Engineer: An arginine on a strand of the target sits amid the side chains of our nanobody. The target is a BED-type domain-containing protein from Rhizophagus irregularis, possibly just one domain of it.

Target sequence: MTSNFDSEKNKNRGGRPLSSIWKDITRRSHVGSGKYQATCKYCNFFWSRGDVSKLEEHLANHCSEAPASVVRRYLSKVLE

Starting nanobody: EVQLLESGGGLVQPGGSLRLSCAASGRTLSDYNAAWFRQAPGKERELVSEILDNGVTEYADSVKGRFTISRDNSKNTLYLQMNSLKPEDTAVYYCNAFRVRGGRLLEYWGQGTLVTVSS

The predicted pose of the binder on its target:
Amino acid sequence: MTSNFDSEKNKNRGGRPLSSIWKDITRRSHVGSGKYQATCKYCNFFWSRGDVSKLEEHLANHCSEAPASVVRRYLSKVLE
Amino acid sequence: EVQLLESGGGLVQPGGSLRLSCAASGRTLSDYNAAWFRQAPGKERELVSEILDNGVTEYADSVKGRFTISRDNSKNTLYLQMNSLKPEDTAVYYCNAFRVRGGRLLEYWGQGTLVTVSS
């Protein structure tokens, strides 16, 4: 099985949770401990040491430029 | 305002070399950090290499030892020398100039140049 899965009827999400954040955040230089410099693709906010949960929180609650569909997606994630 | 134009892409066999160029206009590239990103089909754009305005360089692990970033300030041009090319290096390569101002990234992108590594 090379597939991933999703929690609805299709538990296989196809991608890893980590890879989905990078559709909306530009991952730049690695700064150790699995953290990266990062930039929001929508509002250009810059993190010198990006933590995935902070990036998700930004897209869910603090980004004025993200499309509603993106905001909704990350609101679902941070409430889980 | 910085305008960036990439060139030097093409079709090359595995093990071959290419040199990408990115000509900047509008402002002096030396006032910015600069980088090369690439995007393969179906994947997210990824950092390949960067060179900071103080000359410090960084490379993605997948290209270390094979690729070399440099710039020529007299020609306002950024380069990427790509040696020992592999099929997995196939992507559109983008030039990026950037700096951080007020907690946000000010950045400019070129339109990209295609590199295809195929036997």

Analyst: That is target Arg28, numbering each chain sequentially rather than by an antibody scheme. Around it lie the binder's framework residues Phe37 and Leu47 and its CDR3 residues Asn96, Phe98, Leu105 and Glu107. CDR3 also runs along the target strand from Asn44 to Phe46. All structures and binding effects here are computed, not measured.

Engineer: Should I expect Arg104Asn to boost binding?

Analyst: No, expect a steep decline. In CDR3, Arg104 hydrogen-bonds to the backbone of target Cys43 and lies against target Asn44 and Phe45. The mutant has no reliable binding pose, perhaps because asparagine is too short and polar to cover that surface.

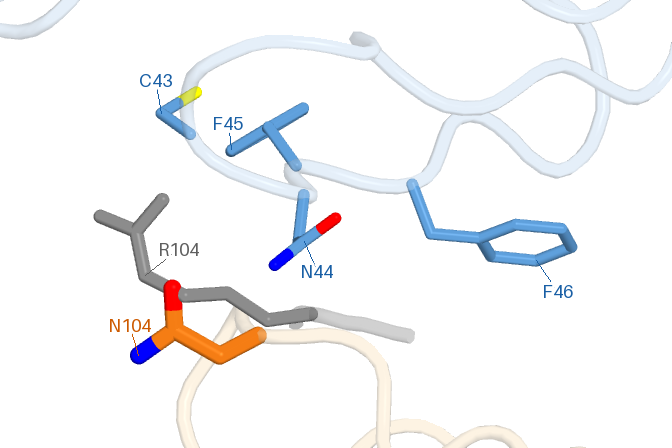
Arg104Asn beside target Cys43 to Phe46, with the old side chain gray, the new one orange and target residues blue. Each close-up shows one of several predicted models, with close polar atoms joined by dashes; only those that persist from model to model count as bonds in the text.

Engineer: Does Phe98Met impair binding?

Analyst: Yes, predicted binding is severely impaired. The Phe98 ring rests against target Arg28, and with methionine no convincing complex emerges. Aromatic faces pair well with arginine's flat, charged end, which a flexible chain may fail to imitate.

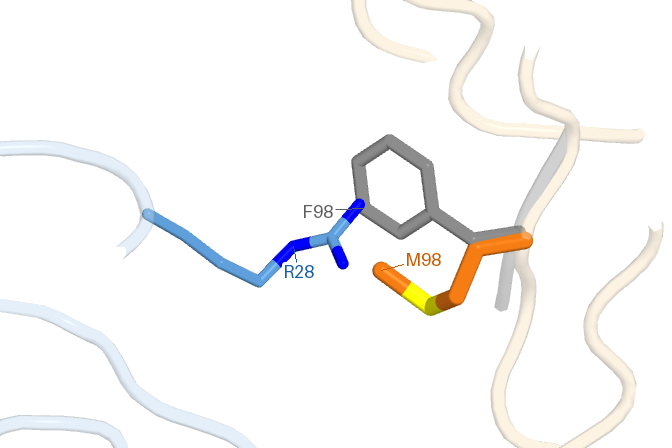
Phe98Met overlaid on the parent's pose, beside target Arg28.

Engineer: Would you expect Phe98Tyr to help the binder engage the target?

Analyst: No, predicted engagement seems about the same. Tyrosine meets target Arg28 as phenylalanine does, suggesting that the ring matters and the hydroxyl adds little. The parent sequence keeps Phe98.

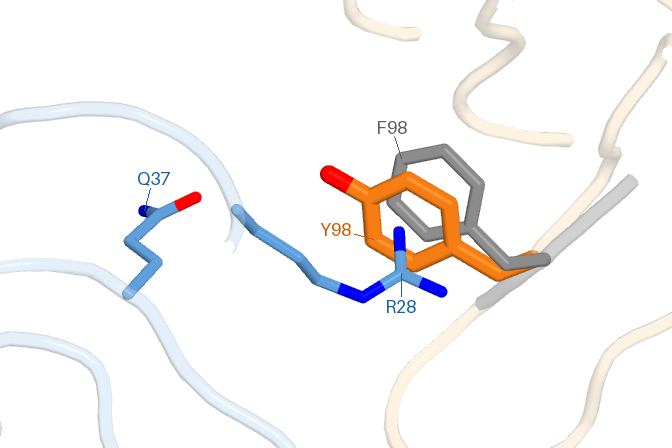
Phe98Tyr with target Arg28 and Gln37.

Engineer: Does the Glu107Phe mutant retain less affinity than the parent sequence?

Analyst: Yes, it is predicted to retain far less. Glu107 forms a salt bridge with target Arg28, and the mutant cannot be placed with confidence. This position probably needs to supply a counter-charge, which a ring cannot do.

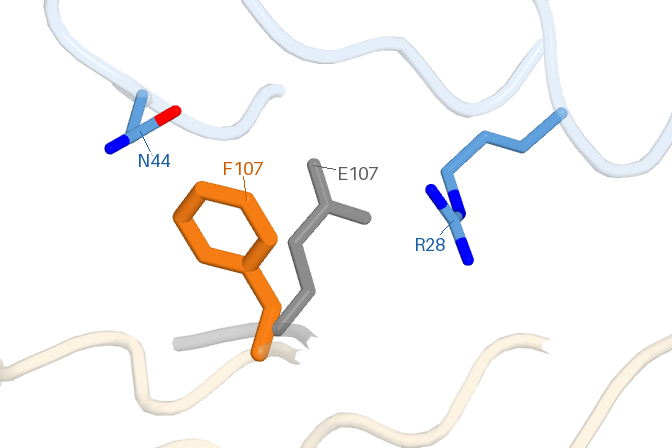
Glu107Phe overlaid on the parent's pose, near target Arg28 and Asn44.

Engineer: Should I expect a boost from Phe98Gln?

Analyst: No, expect a large drop. Glutamine removes the ring lying against target Arg28, and no dependable pose remains. A polar amide appears no better a stand-in than methionine.

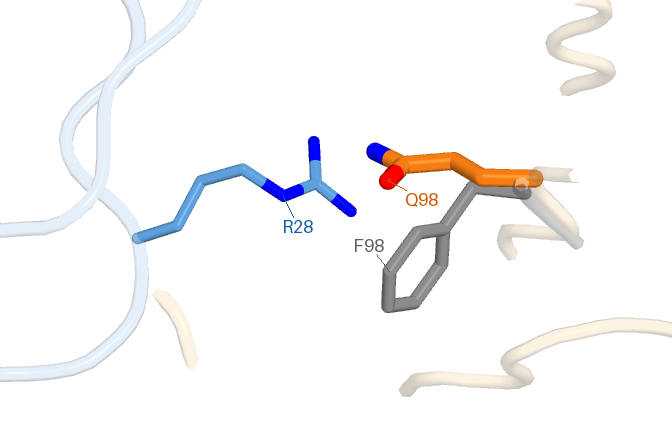
Phe98Gln superimposed on the parent's pose, with target Arg28.

Engineer: Does Glu50Leu+Phe98Leu impair binding?

Analyst: Yes, modelled binding suffers greatly, and the docking becomes uncertain. Leucine can reproduce neither the hydrogen bond from CDR2's Glu50 to target Ser29 nor Phe98's aromatic contact with target Arg28. Either loss could be responsible.

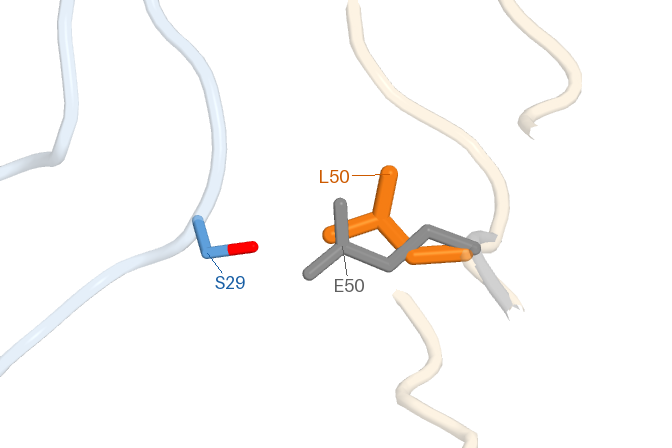
Glu50Leu overlaid on the parent's pose, beside target Ser29.

Engineer: Would you expect Arg104Pro+Leu105Phe to help engagement?

Analyst: No, it should hinder engagement badly. Leu105 nestles against target Arg28, Thr39 and Phe46 and shares a backbone hydrogen bond with target Asn44. The mutant lacks a trustworthy pose. Proline may distort the backbone pairing while giving up Arg104's contacts, or phenylalanine may crowd the leucine's niche.

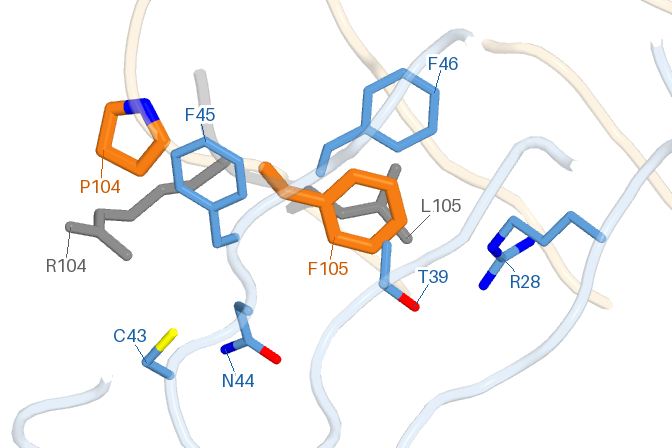
Arg104Pro+Leu105Phe with target Arg28, Thr39 and Cys43 to Phe46.

Engineer: Does the Gly103Gln mutant retain less affinity than the parent sequence?

Analyst: No, it is predicted to hold more. Gly103 in CDR3 makes a backbone hydrogen bond with target Phe46. Glutamine keeps that bond and lays a side chain against target Phe45, which plausibly explains the gain. This mutant becomes the parent sequence.

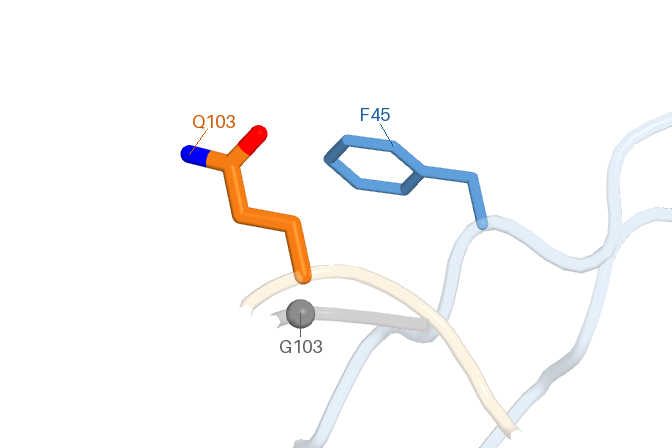
Gly103Gln beside target Phe45.

Engineer: Should I expect Asn96Asp+Phe98Glu to boost binding?

Analyst: No, expect a sharp decline. In the parent sequence, target Arg28 hydrogen-bonds to Asn96 and touches Phe98. Acids might seem natural partners for it, yet no credible complex is predicted. Losing the ring may be enough, and clustering negative charges near binder Glu107 could add a penalty.

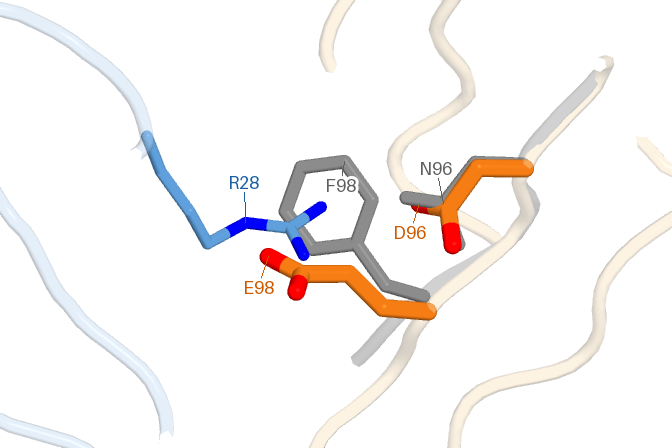
Asn96Asp+Phe98Glu overlaid on the parent's pose, with target Arg28.

Engineer: With Gln103 in place, does Phe98Met impair binding?

Analyst: Yes, predicted binding is again severely impaired, with no settled pose. The added contact at target Phe45 apparently cannot compensate for taking the ring away from target Arg28.

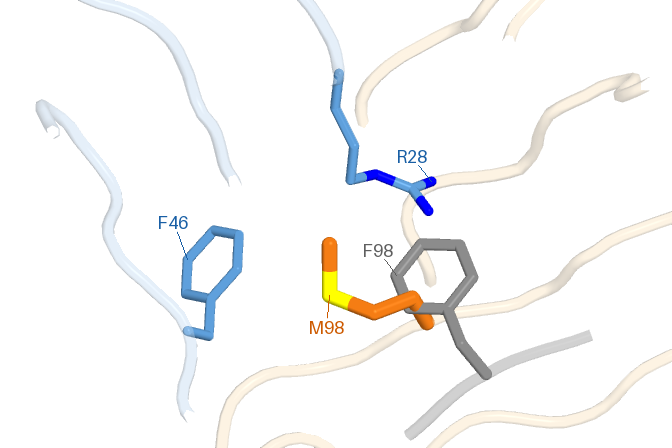
Phe98Met with target Arg28 and Phe46.

Engineer: Would you expect Gln103Glu to help the binder engage?

Analyst: No, modelled engagement is essentially unaffected. Glutamate preserves both the contact with target Phe45 and the backbone bond to target Phe46, so shape seems to matter more here than charge. Gln103 stays.

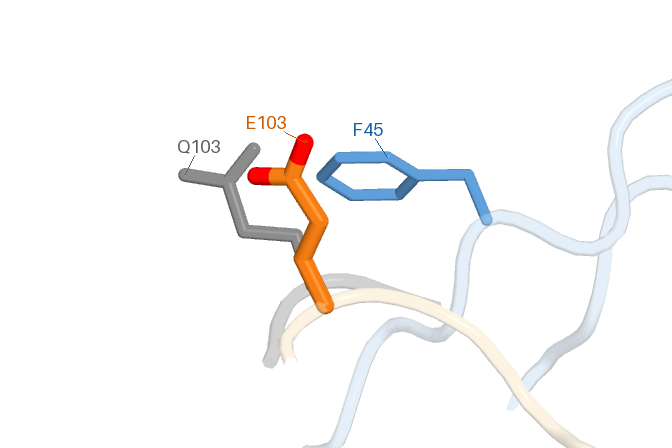
Gln103Glu beside target Phe45.

Engineer: Does the Arg104Met mutant retain less affinity than the parent sequence?

Analyst: Yes, it is expected to retain less. In the current parent sequence, Arg104 leans only on target Asn44, whereas methionine touches target Phe45 instead. Giving up Asn44 may cost more than Phe45 repays, though the contacts alone do not settle that.

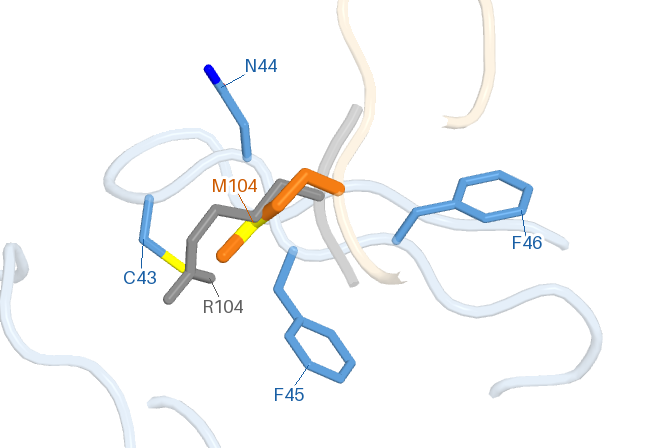
Arg104Met alongside target Cys43 to Phe46.

Engineer: Should I expect Asn96Ala to strengthen binding?

Analyst: No, expect it to weaken greatly. Alanine cannot make Asn96's side-chain hydrogen bond to target Arg28, and the binder's placement becomes unreliable. That bond may hold the arginine in position for its other partners.

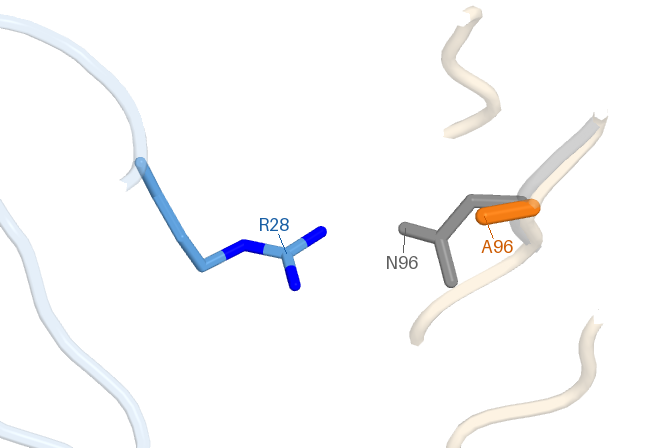
Asn96Ala superimposed on the parent's pose, beside target Arg28.

Engineer: Does Phe98Ser+Leu105Glu impair binding?

Analyst: Yes, computed binding is heavily impaired, leaving no clear pose. Serine removes the ring from target Arg28, while glutamate puts a charge where leucine meets target Arg28, Thr39 and Phe46. Both could hurt, and their effects cannot be separated.

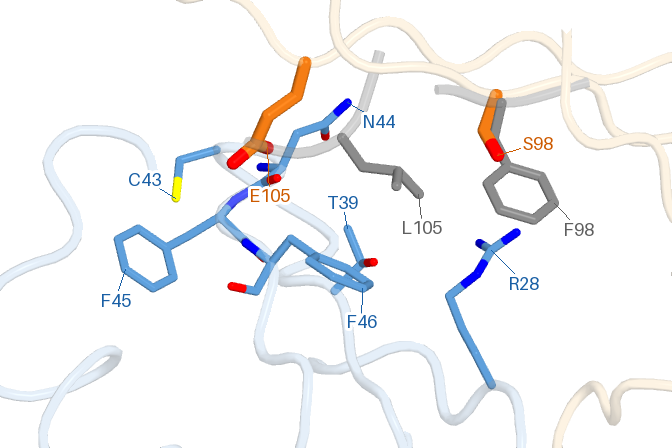
Phe98Ser+Leu105Glu overlaid on the parent's pose, with target Arg28, Thr39 and Cys43 to Phe46.

Engineer: Would you expect Asn96Glu+Leu105Ser to help engagement?

Analyst: No, it should hinder engagement. Glu96 replaces the hydrogen bond to target Arg28 with a salt bridge, and binder Glu107 gains a hydrogen bond to target Thr39. Ser105 still touches target Thr39 and Phe46 and keeps the backbone bond to target Asn44. However, both it and binder Phe37 lose contact with Arg28. The lost nonpolar cover may outweigh the new polar bonds, though neither substitution can be blamed alone.

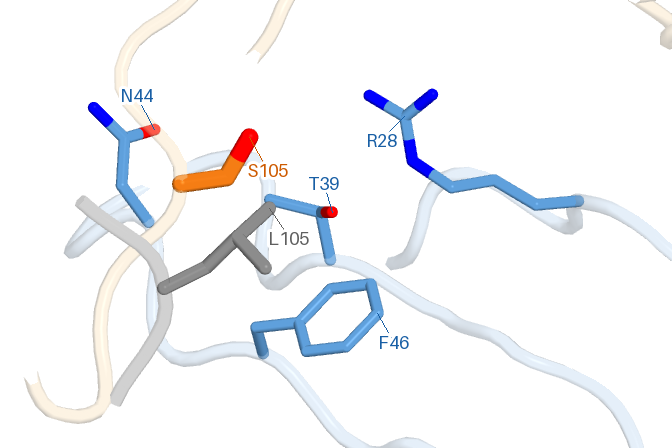
Leu105Ser with target Arg28, Thr39, Asn44 and Phe46.

Engineer: Does the Tyr32Phe+Arg104Phe mutant retain less affinity than the parent sequence?

Analyst: No, it is predicted to hold more. Phe104 spans target Asn44 and Phe45, where the parent's arginine reaches only Asn44. Position 32 in CDR1 makes no consistent target contact with either side chain. The broader coverage at 104 is a plausible explanation, but no mutant isolates it. Both substitutions are carried forward.

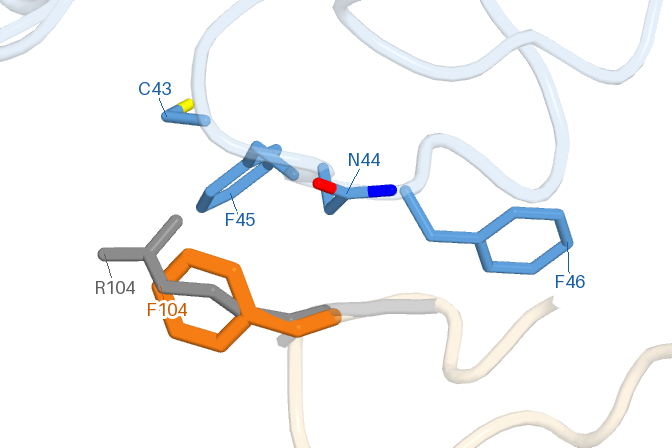
Arg104Phe alongside target Cys43 to Phe46.

Engineer: Which design comes out best overall?

Analyst: The one carrying Tyr32Phe+Gly103Gln+Arg104Phe. Its predicted binding is far better than the starting nanobody's, and its interface is modelled with moderate confidence.

Final sequence: EVQLLESGGGLVQPGGSLRLSCAASGRTLSDFNAAWFRQAPGKERELVSEILDNGVTEYADSVKGRFTISRDNSKNTLYLQMNSLKPEDTAVYYCNAFRVRGQFLLEYWGQGTLVTVSS

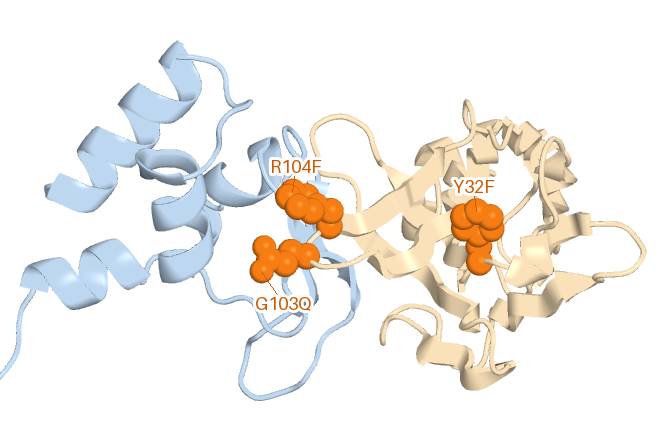
The whole final complex, with the target pale blue, the binder pale orange and the side chains changed by Tyr32Phe+Gly103Gln+Arg104Phe as orange spheres.

Engineer: So what does this target want from a binder?

Analyst: The predictions favor surrounding target Arg28 with mixed chemistry: a phenylalanine or tyrosine ring at binder position 98, a hydrogen-bonding asparagine at 96 and a salt-bridging glutamate at 107. Leucine at 105 appears to complete that enclosure, although it is only ever changed alongside another residue.

Along target Asn44 to Phe46, they favor backbone pairing through binder positions 103 and 105, with glutamine or glutamate at 103 reaching Phe45. Phenylalanine at 104 covers the same strand and is favored in company with Phe32.

The modelled interface also keeps binder Phe37 against target Thr26 and Arg28, Leu47 against target Arg28 and Ser29, Glu50 bonded to target Ser29, and Val100 against target Phe46. Binder Glu44 touches target Trp22 and Lys23 and forms a salt bridge with target Lys41. None of these binder residues is varied alone, so their preferences remain open.

The predictions argue against nonaromatic residues at 98, alanine at 96, phenylalanine at 107, and asparagine or methionine at 104. They also disfavor adding acids around target Arg28 at the expense of the side chains that cover it.